Substitutions in a minibinder against an RNA 2',3'-cyclic phosphodiesterase

The binder covered a surface of strands and flanking loops on an RNA 2',3'-cyclic phosphodiesterase from Streptomycetaceae, where aromatic side chains lay among arginines, histidines and a proline-rich stretch. The 65-residue binder met it mainly through its second and third helices.

Target sequence: MRLFAAVLPPPAATVELAAAVAPLHALPGADQLTWTGRAGWHFTLAFYGEVEPETLPELYTRLGRAAHRNGAFQLRLKGGGTFSNRVLWAGASGGLPPMRRLAESAAAAGRRAGVSMEQHRVYTPHLTIARNRTDIDLAPYAAALATFEGQAWRAGELSLVRSNPPQPGVPGARPRYDTLTSWPLGE

Starting binder: RRLLELIAMGSEEGLLELEWEFDWFLIDFTYFGSPSPEWEREFDEAYDEFYEAFDALEERVRRAR

Modelled complex:
């Protein structure tokens, strides 16, 4: 199973982001970008890759403990940026130190469950909005996002998400995400 | 390698699988903190490899119609 741990923005936050993203579709070249749908909006905390079924029980146990040891924190969607003129992303602000600790705990949970994990120095949240397959400059898109700031919301859950292949026989179908389990964060 | 196998399929099913692989690659590579020069090189190289695979496979699908 293709699995990752995430913080999922609540519906109210995704409505705000959708409103901020809507004007971007009027920018030159927007129809040549591949836009991530609202159902795909997430902040990845740990990437587990392909996880074997026999590993799941230990991973579930470790993730439940990781969630319990980390307190809930406040986030808001804020700003955006790009990776190499290829990926447009939205950022976050607020409780970034506790978010980083949760990401470290989620990575440690994977390692203790036997998942091969790469080490990372510093976690910074990225929410992918669009991909660029062209020579279109994403700088105007990122600049338009730079003024965006959503309302604060409580990040109170750690979610384990599965990526599924696009629906067969549907042209242009996107990968489908299922939340297998969510654990409430601690106090 | 895996991308070459998908291109050889030359089908709509191959395009959907390539889309799944690409999305998976992006999740893997974009949850990091501040990018390092090594990360940027690896990201750009892999991204270009995926784009070349998409271009080739889309062309094969178009010709097959």

All structures here were computed, and every statement about binding is a prediction from a modelled interface rather than a measurement. Each design was made from, and compared with, the best so far, called the template. Substitutions always refer to the binder.

1. The first design combined F22G, D44E and Y47D. F22 had rested against target R131, D44 had bonded to target S84 and R86, and Y47 had hydrogen-bonded to the backbone of target R86 and N132. Following these substitutions, the binder was predicted to bind much more weakly. It could not be placed reliably, so the cause was uncertain, although losing aromatic rings and putting glycine in a helix could both have hurt.

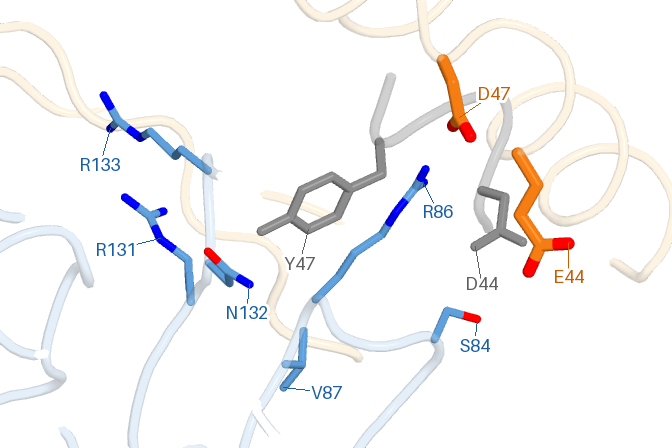
Y47D and D44E laid onto the earlier design's pose near target S84, R86 and N132, with old side chains gray, new ones orange and target residues blue. Each close-up shows one of several predicted models, with close polar atoms joined by dashes; the discussion ignores those that don't recur across predictions.

2. Y31H replaced a tyrosine that lay against target T44, L45, F47 and Y123 and hydrogen-bonded to target H120. It left an equally good predicted binder. Histidine kept only target T44 and F47, suggesting that the tyrosine's longer reach was dispensable.

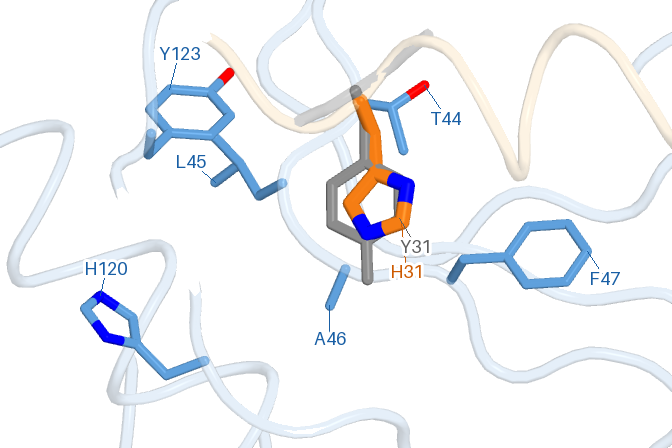
Y31H with target T44, F47, H120 and Y123.

3. I27V, S34R and D48T came together. I27 had touched target F4, F47 and Y177, S34 had grazed target V122 and T124, and D48 had formed a salt bridge with target R86. The variant was predicted to preserve affinity. V27 kept both target phenylalanines, R34 leaned on target V122, and T48 hydrogen-bonded to target R86, so the main contacts apparently survived in altered form.

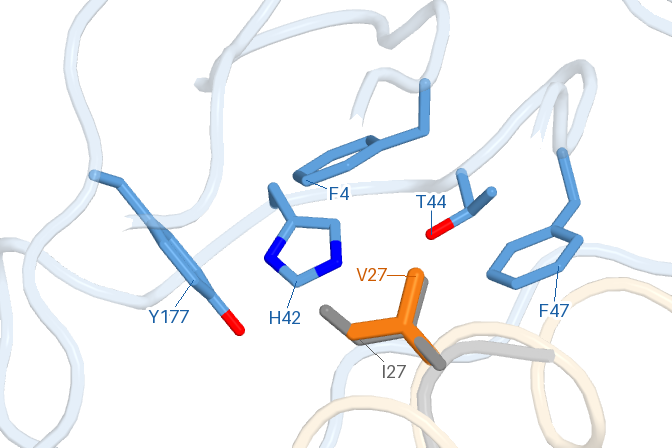
I27V with target F4, F47 and Y177.

4. This design carried T30E, D44N and Y51D. T30 had touched target F83 and made a backbone hydrogen bond with target H126, D44 had held target S84 and R86, and Y51 had lain along target N132 and R133. Following the change, the binder was predicted to bind more strongly, and it became the template. E30 hydrogen-bonded to target H42, T44 and T128, N44 kept the aspartate's partners, and D51 formed a salt bridge with target R133. Acids plausibly suited these hydrogen-bond donors and the positive arginine, but no substitution could be credited alone.

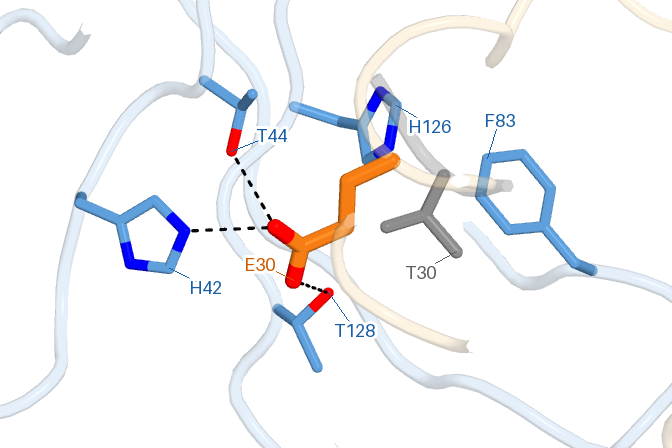
T30E with target H42, T44, H126 and T128.

5. L16V, F22Y and F32L altered residues that had touched, respectively, target P166 and A173, target R131 and R133, and target E118 and R121. They left a weaker predicted binder. V16 kept only target P166, Y22 kept only target R133, and L32 made glancing contact. Binder E19 also lost its salt bridge to target R131, and E30 its hydrogen bonds to target H42 and T44. The cost may have come from several small losses together.

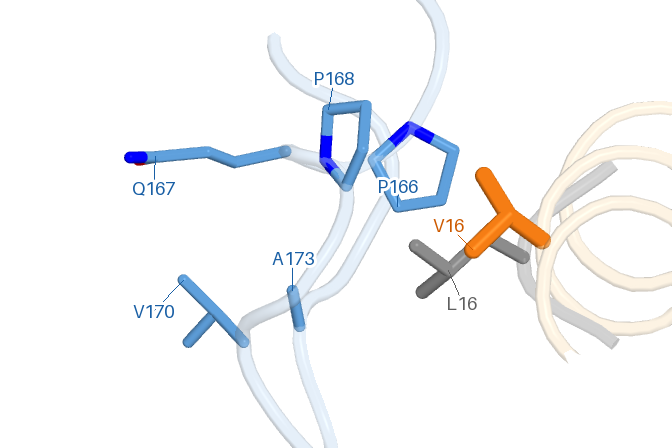
L16V with target P166, P168 and A173.

6. Next came I27A, F32K and D48L. I27 had sat against target F4, F47 and Y177, F32 against target E118 and R121, and D48 had paired with target R86. The variant was predicted to lower affinity. A27 reached only target F47, K32 hardly met the target, and L48 had no lasting partner. Since valine and threonine had been tolerated at 27 and 48, shrinking the first further and removing the second's polarity were plausible causes.

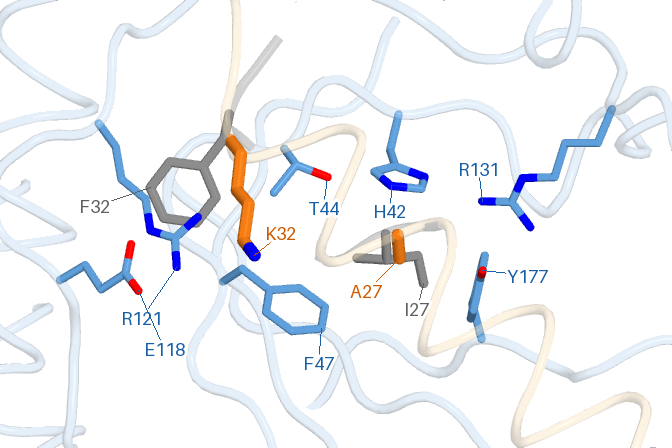
I27A and F32K with target F47, Y177, E118 and R121.

7. F32R alone replaced the ring that lay against target E118 and R121. Following F32R, the binder was expected to bind about as strongly as before. Arginine only brushed those residues, and binder E30 lost its hydrogen bonds to target H42 and T44. Neither the ring nor those bonds seemed essential.

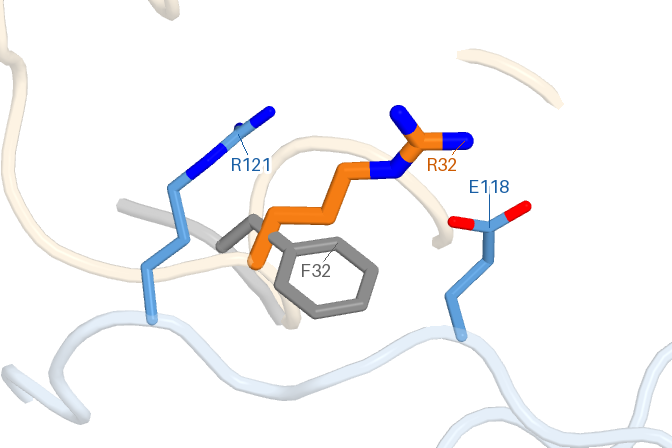
F32R with target E118 and R121.

8. L16H, D23F and Y31E were combined. L16 had touched target P166 and A173, D23 had met target P175 and hydrogen-bonded to target Y177, and Y31 now lay on target L45, A46 and F47. The substitutions left a far weaker predicted binder, with no trustworthy placement. Losing the aspartate's hydrogen bond or pushing a charge against a nonpolar patch might have been responsible, but these could not be separated.

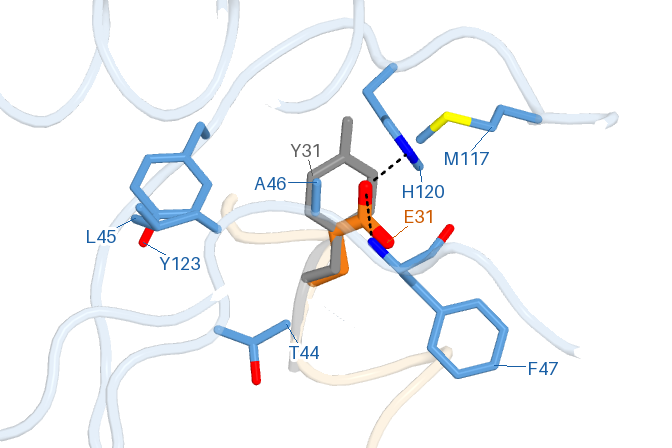
Y31E with target L45, A46 and F47.

9. D23M changed only the aspartate beside target P175 and Y177. The variant was predicted to lower affinity. Methionine touched target R131 and P175 but gave up the hydrogen bond to target Y177. Nonpolar contact apparently could not replace a short, acidic hydrogen-bond acceptor in this arginine-rich neighbourhood.

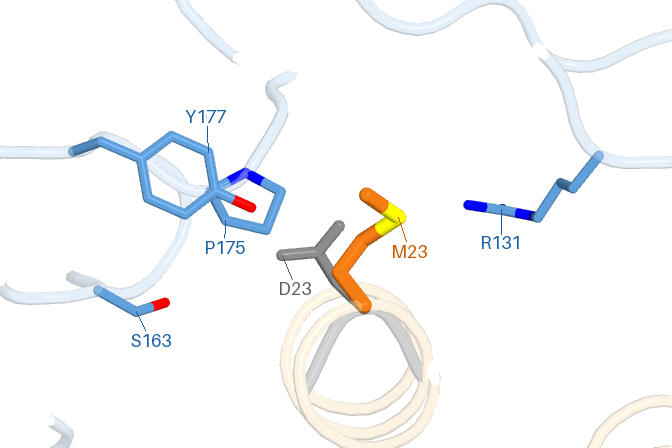
D23M with target R131, P175 and Y177.

10. This design introduced Y31A, E42R and Y47W. Y31 had covered target L45, A46 and F47, E42 had lacked a stable partner, and Y47 had touched target R86 and R133 and hydrogen-bonded to the backbone of target N132. Following these substitutions, the binder was predicted to bind more strongly, and it became the template. A31 touched target A46, R42 formed a salt bridge with target E118, and W47 spread across target R86, N132 and R133. The new charge pair and the broader ring against the arginines may both have helped, although neither was tested alone.

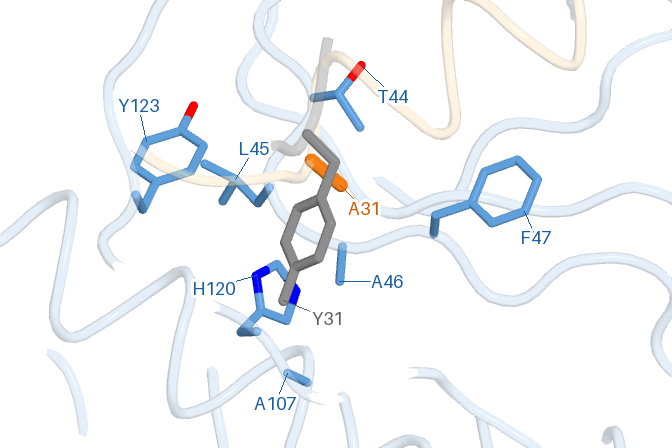
Y31A with target L45, A46 and F47.

11. W24M, G33A and W47F followed. W24 had nestled among target R2, L3, F4, F47, G49 and S163, G33 had skimmed the target loop from R121 to T124, and W47 had covered target R86, N132 and R133. They left an equally good predicted binder. M24 kept target R2, F47 and S163, the new phenylalanine kept target R86 and R133, and A33 hydrogen-bonded through its backbone to target T124. Either the smaller side chains sufficed or the new bonding offset their losses.

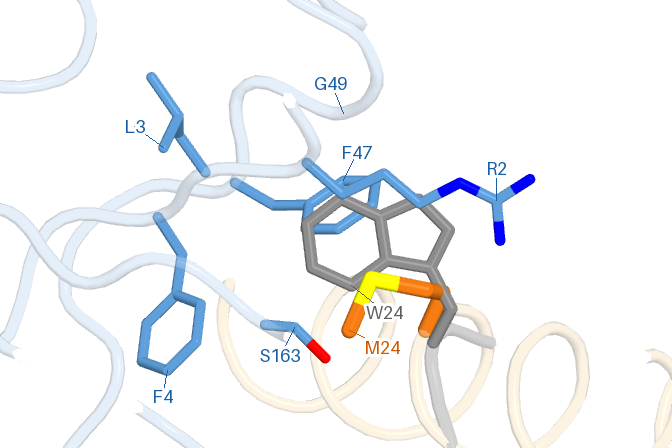
W24M with target R2, F4, F47 and S163.

12. G14A changed a second-helix glycine that made no sustained contact with the target. The variant was predicted to enhance affinity and became the template. Alanine made no such contact either, so contacts did not explain the gain. It favors helices more than glycine does and may have steadied the one bearing much of the interface.

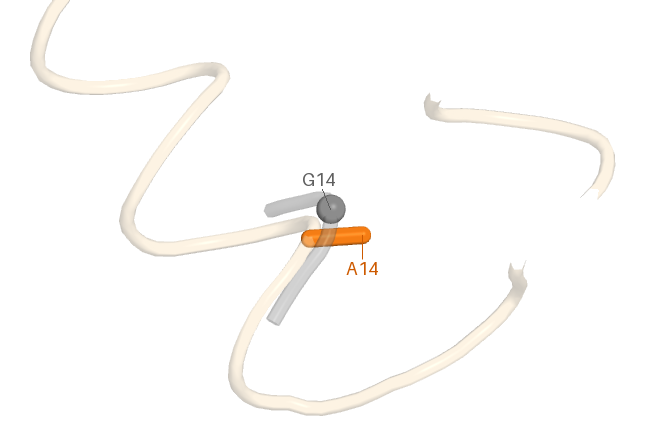
G14A, with no target residue close enough to be drawn.

13. E30D shortened the acid that hydrogen-bonded to target H42, T44 and T128 and lay against target H126. Following E30D, the binder was predicted to bind about as strongly as before. Aspartate stayed against target T44 and hydrogen-bonded to target H126 instead, suggesting that this polar site accepted either length of acid.

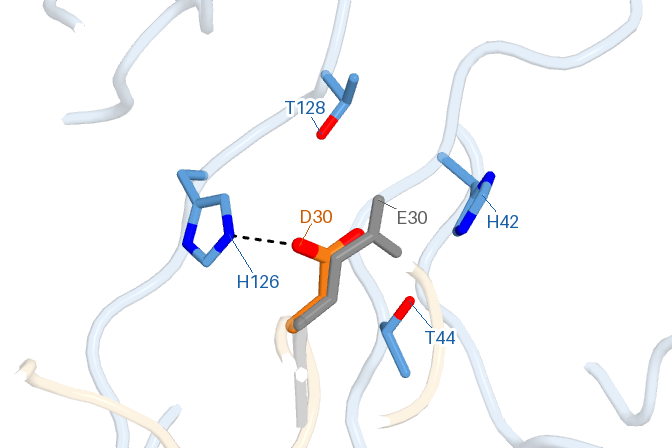
E30D with target H42, T44, H126 and T128.

14. E52R reversed the charge of a third-helix residue with no regular target partner. It left an equally good predicted binder. Arginine found no partner either, which probably explained the indifference.

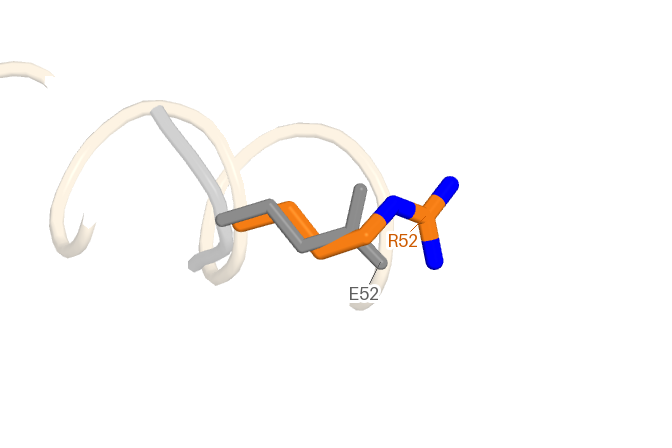
E52R, with no target residue near enough to be shown.

15. E12D, D28E and F29L were made together. Of the old residues, only D28 had consistently touched the target, at F47. The variant was predicted to preserve affinity. E28 kept that contact while nearing the like charge of target E118, and D12 and L29 stayed uninvolved. Any repulsion was apparently mild or offset.

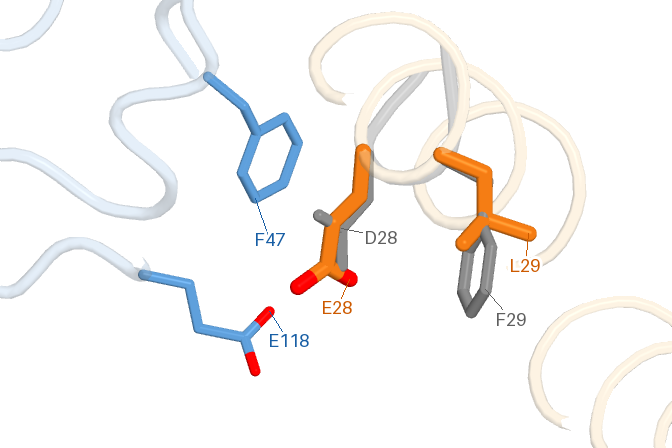
D28E and F29L with target F47 and E118.

16. F32Y added a hydroxyl to the ring that now rested on target E118 and H120. Following F32Y, the binder was expected to bind about as well as before. Tyrosine only grazed target E118, H120 and V122, implying that close contact there mattered little.

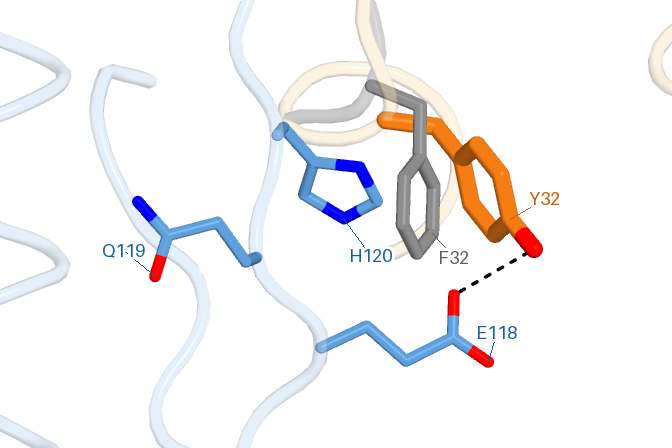
F32Y with target E118, Q119 and H120.

17. F32V swapped that same ring, beside target E118 and H120, for a small branched side chain. It left an equally good predicted binder. Valine made only faint contact with target H120, R121 and T124. This tolerance suggested that the losses in designs 5 and 6 arose mainly from their other substitutions.

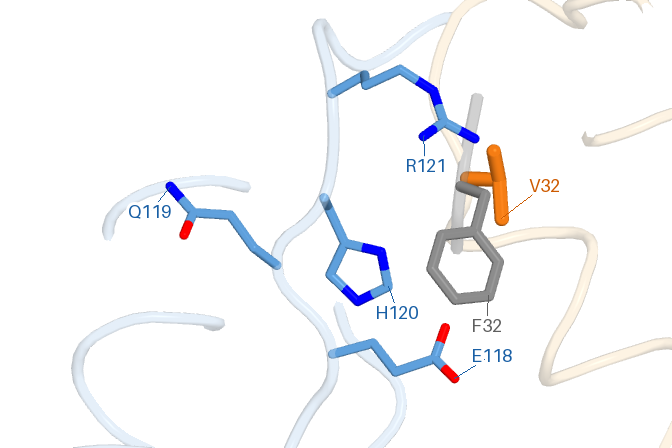
F32V with target E118, H120 and R121.

The best overall was design 12, which carried G14A, T30E, Y31A, E42R, D44N, Y47W and Y51D. It had a confidently modelled interface and was predicted to bind far better than the starting binder.

Final binder: RRLLELIAMGSEEALLELEWEFDWFLIDFEAFGSPSPEWERRFNEAWDEFDEAFDALEERVRRAR

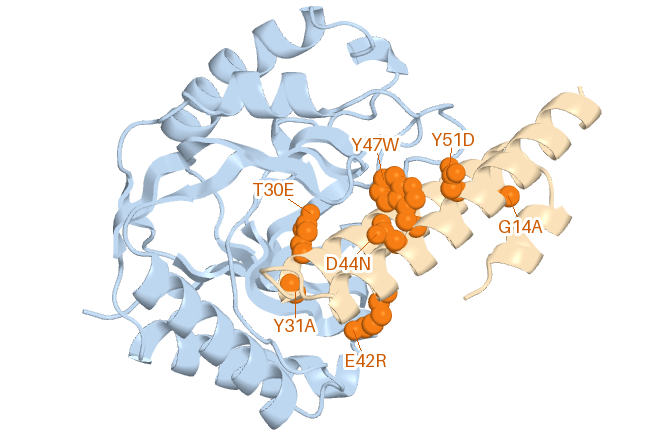
The whole final complex, with the target pale blue, the binder pale orange and side chains that differ from the start as orange spheres.

On the second helix, the predictions favored sizeable nonpolar side chains at binder positions 24 and 27 against target F4 and F47, along with W20, never varied, against target R2 and the proline-rich loop. They favored aspartate at 23 for target Y177 and R174, either acid at 30 near target T44 and H126, and alanine over glycine at 14. On the third helix, the favored designs had an aromatic ring at 47 between target R86 and R133, polar residues at 44 and 48 for target R86, acids at 51, 55 and 58 for target R133, and arginine at 42 for target E118, though none of these was tested alone. Binder positions 32 and 52 were permissive, and 31 did not need a large ring.

The clearest thing to avoid was a nonpolar replacement for binder D23. With less certainty, because they came in combinations, the predictions also disfavored replacing L16 or F22, alanine at 27, an acid at 31 or 47, and leucine at 48.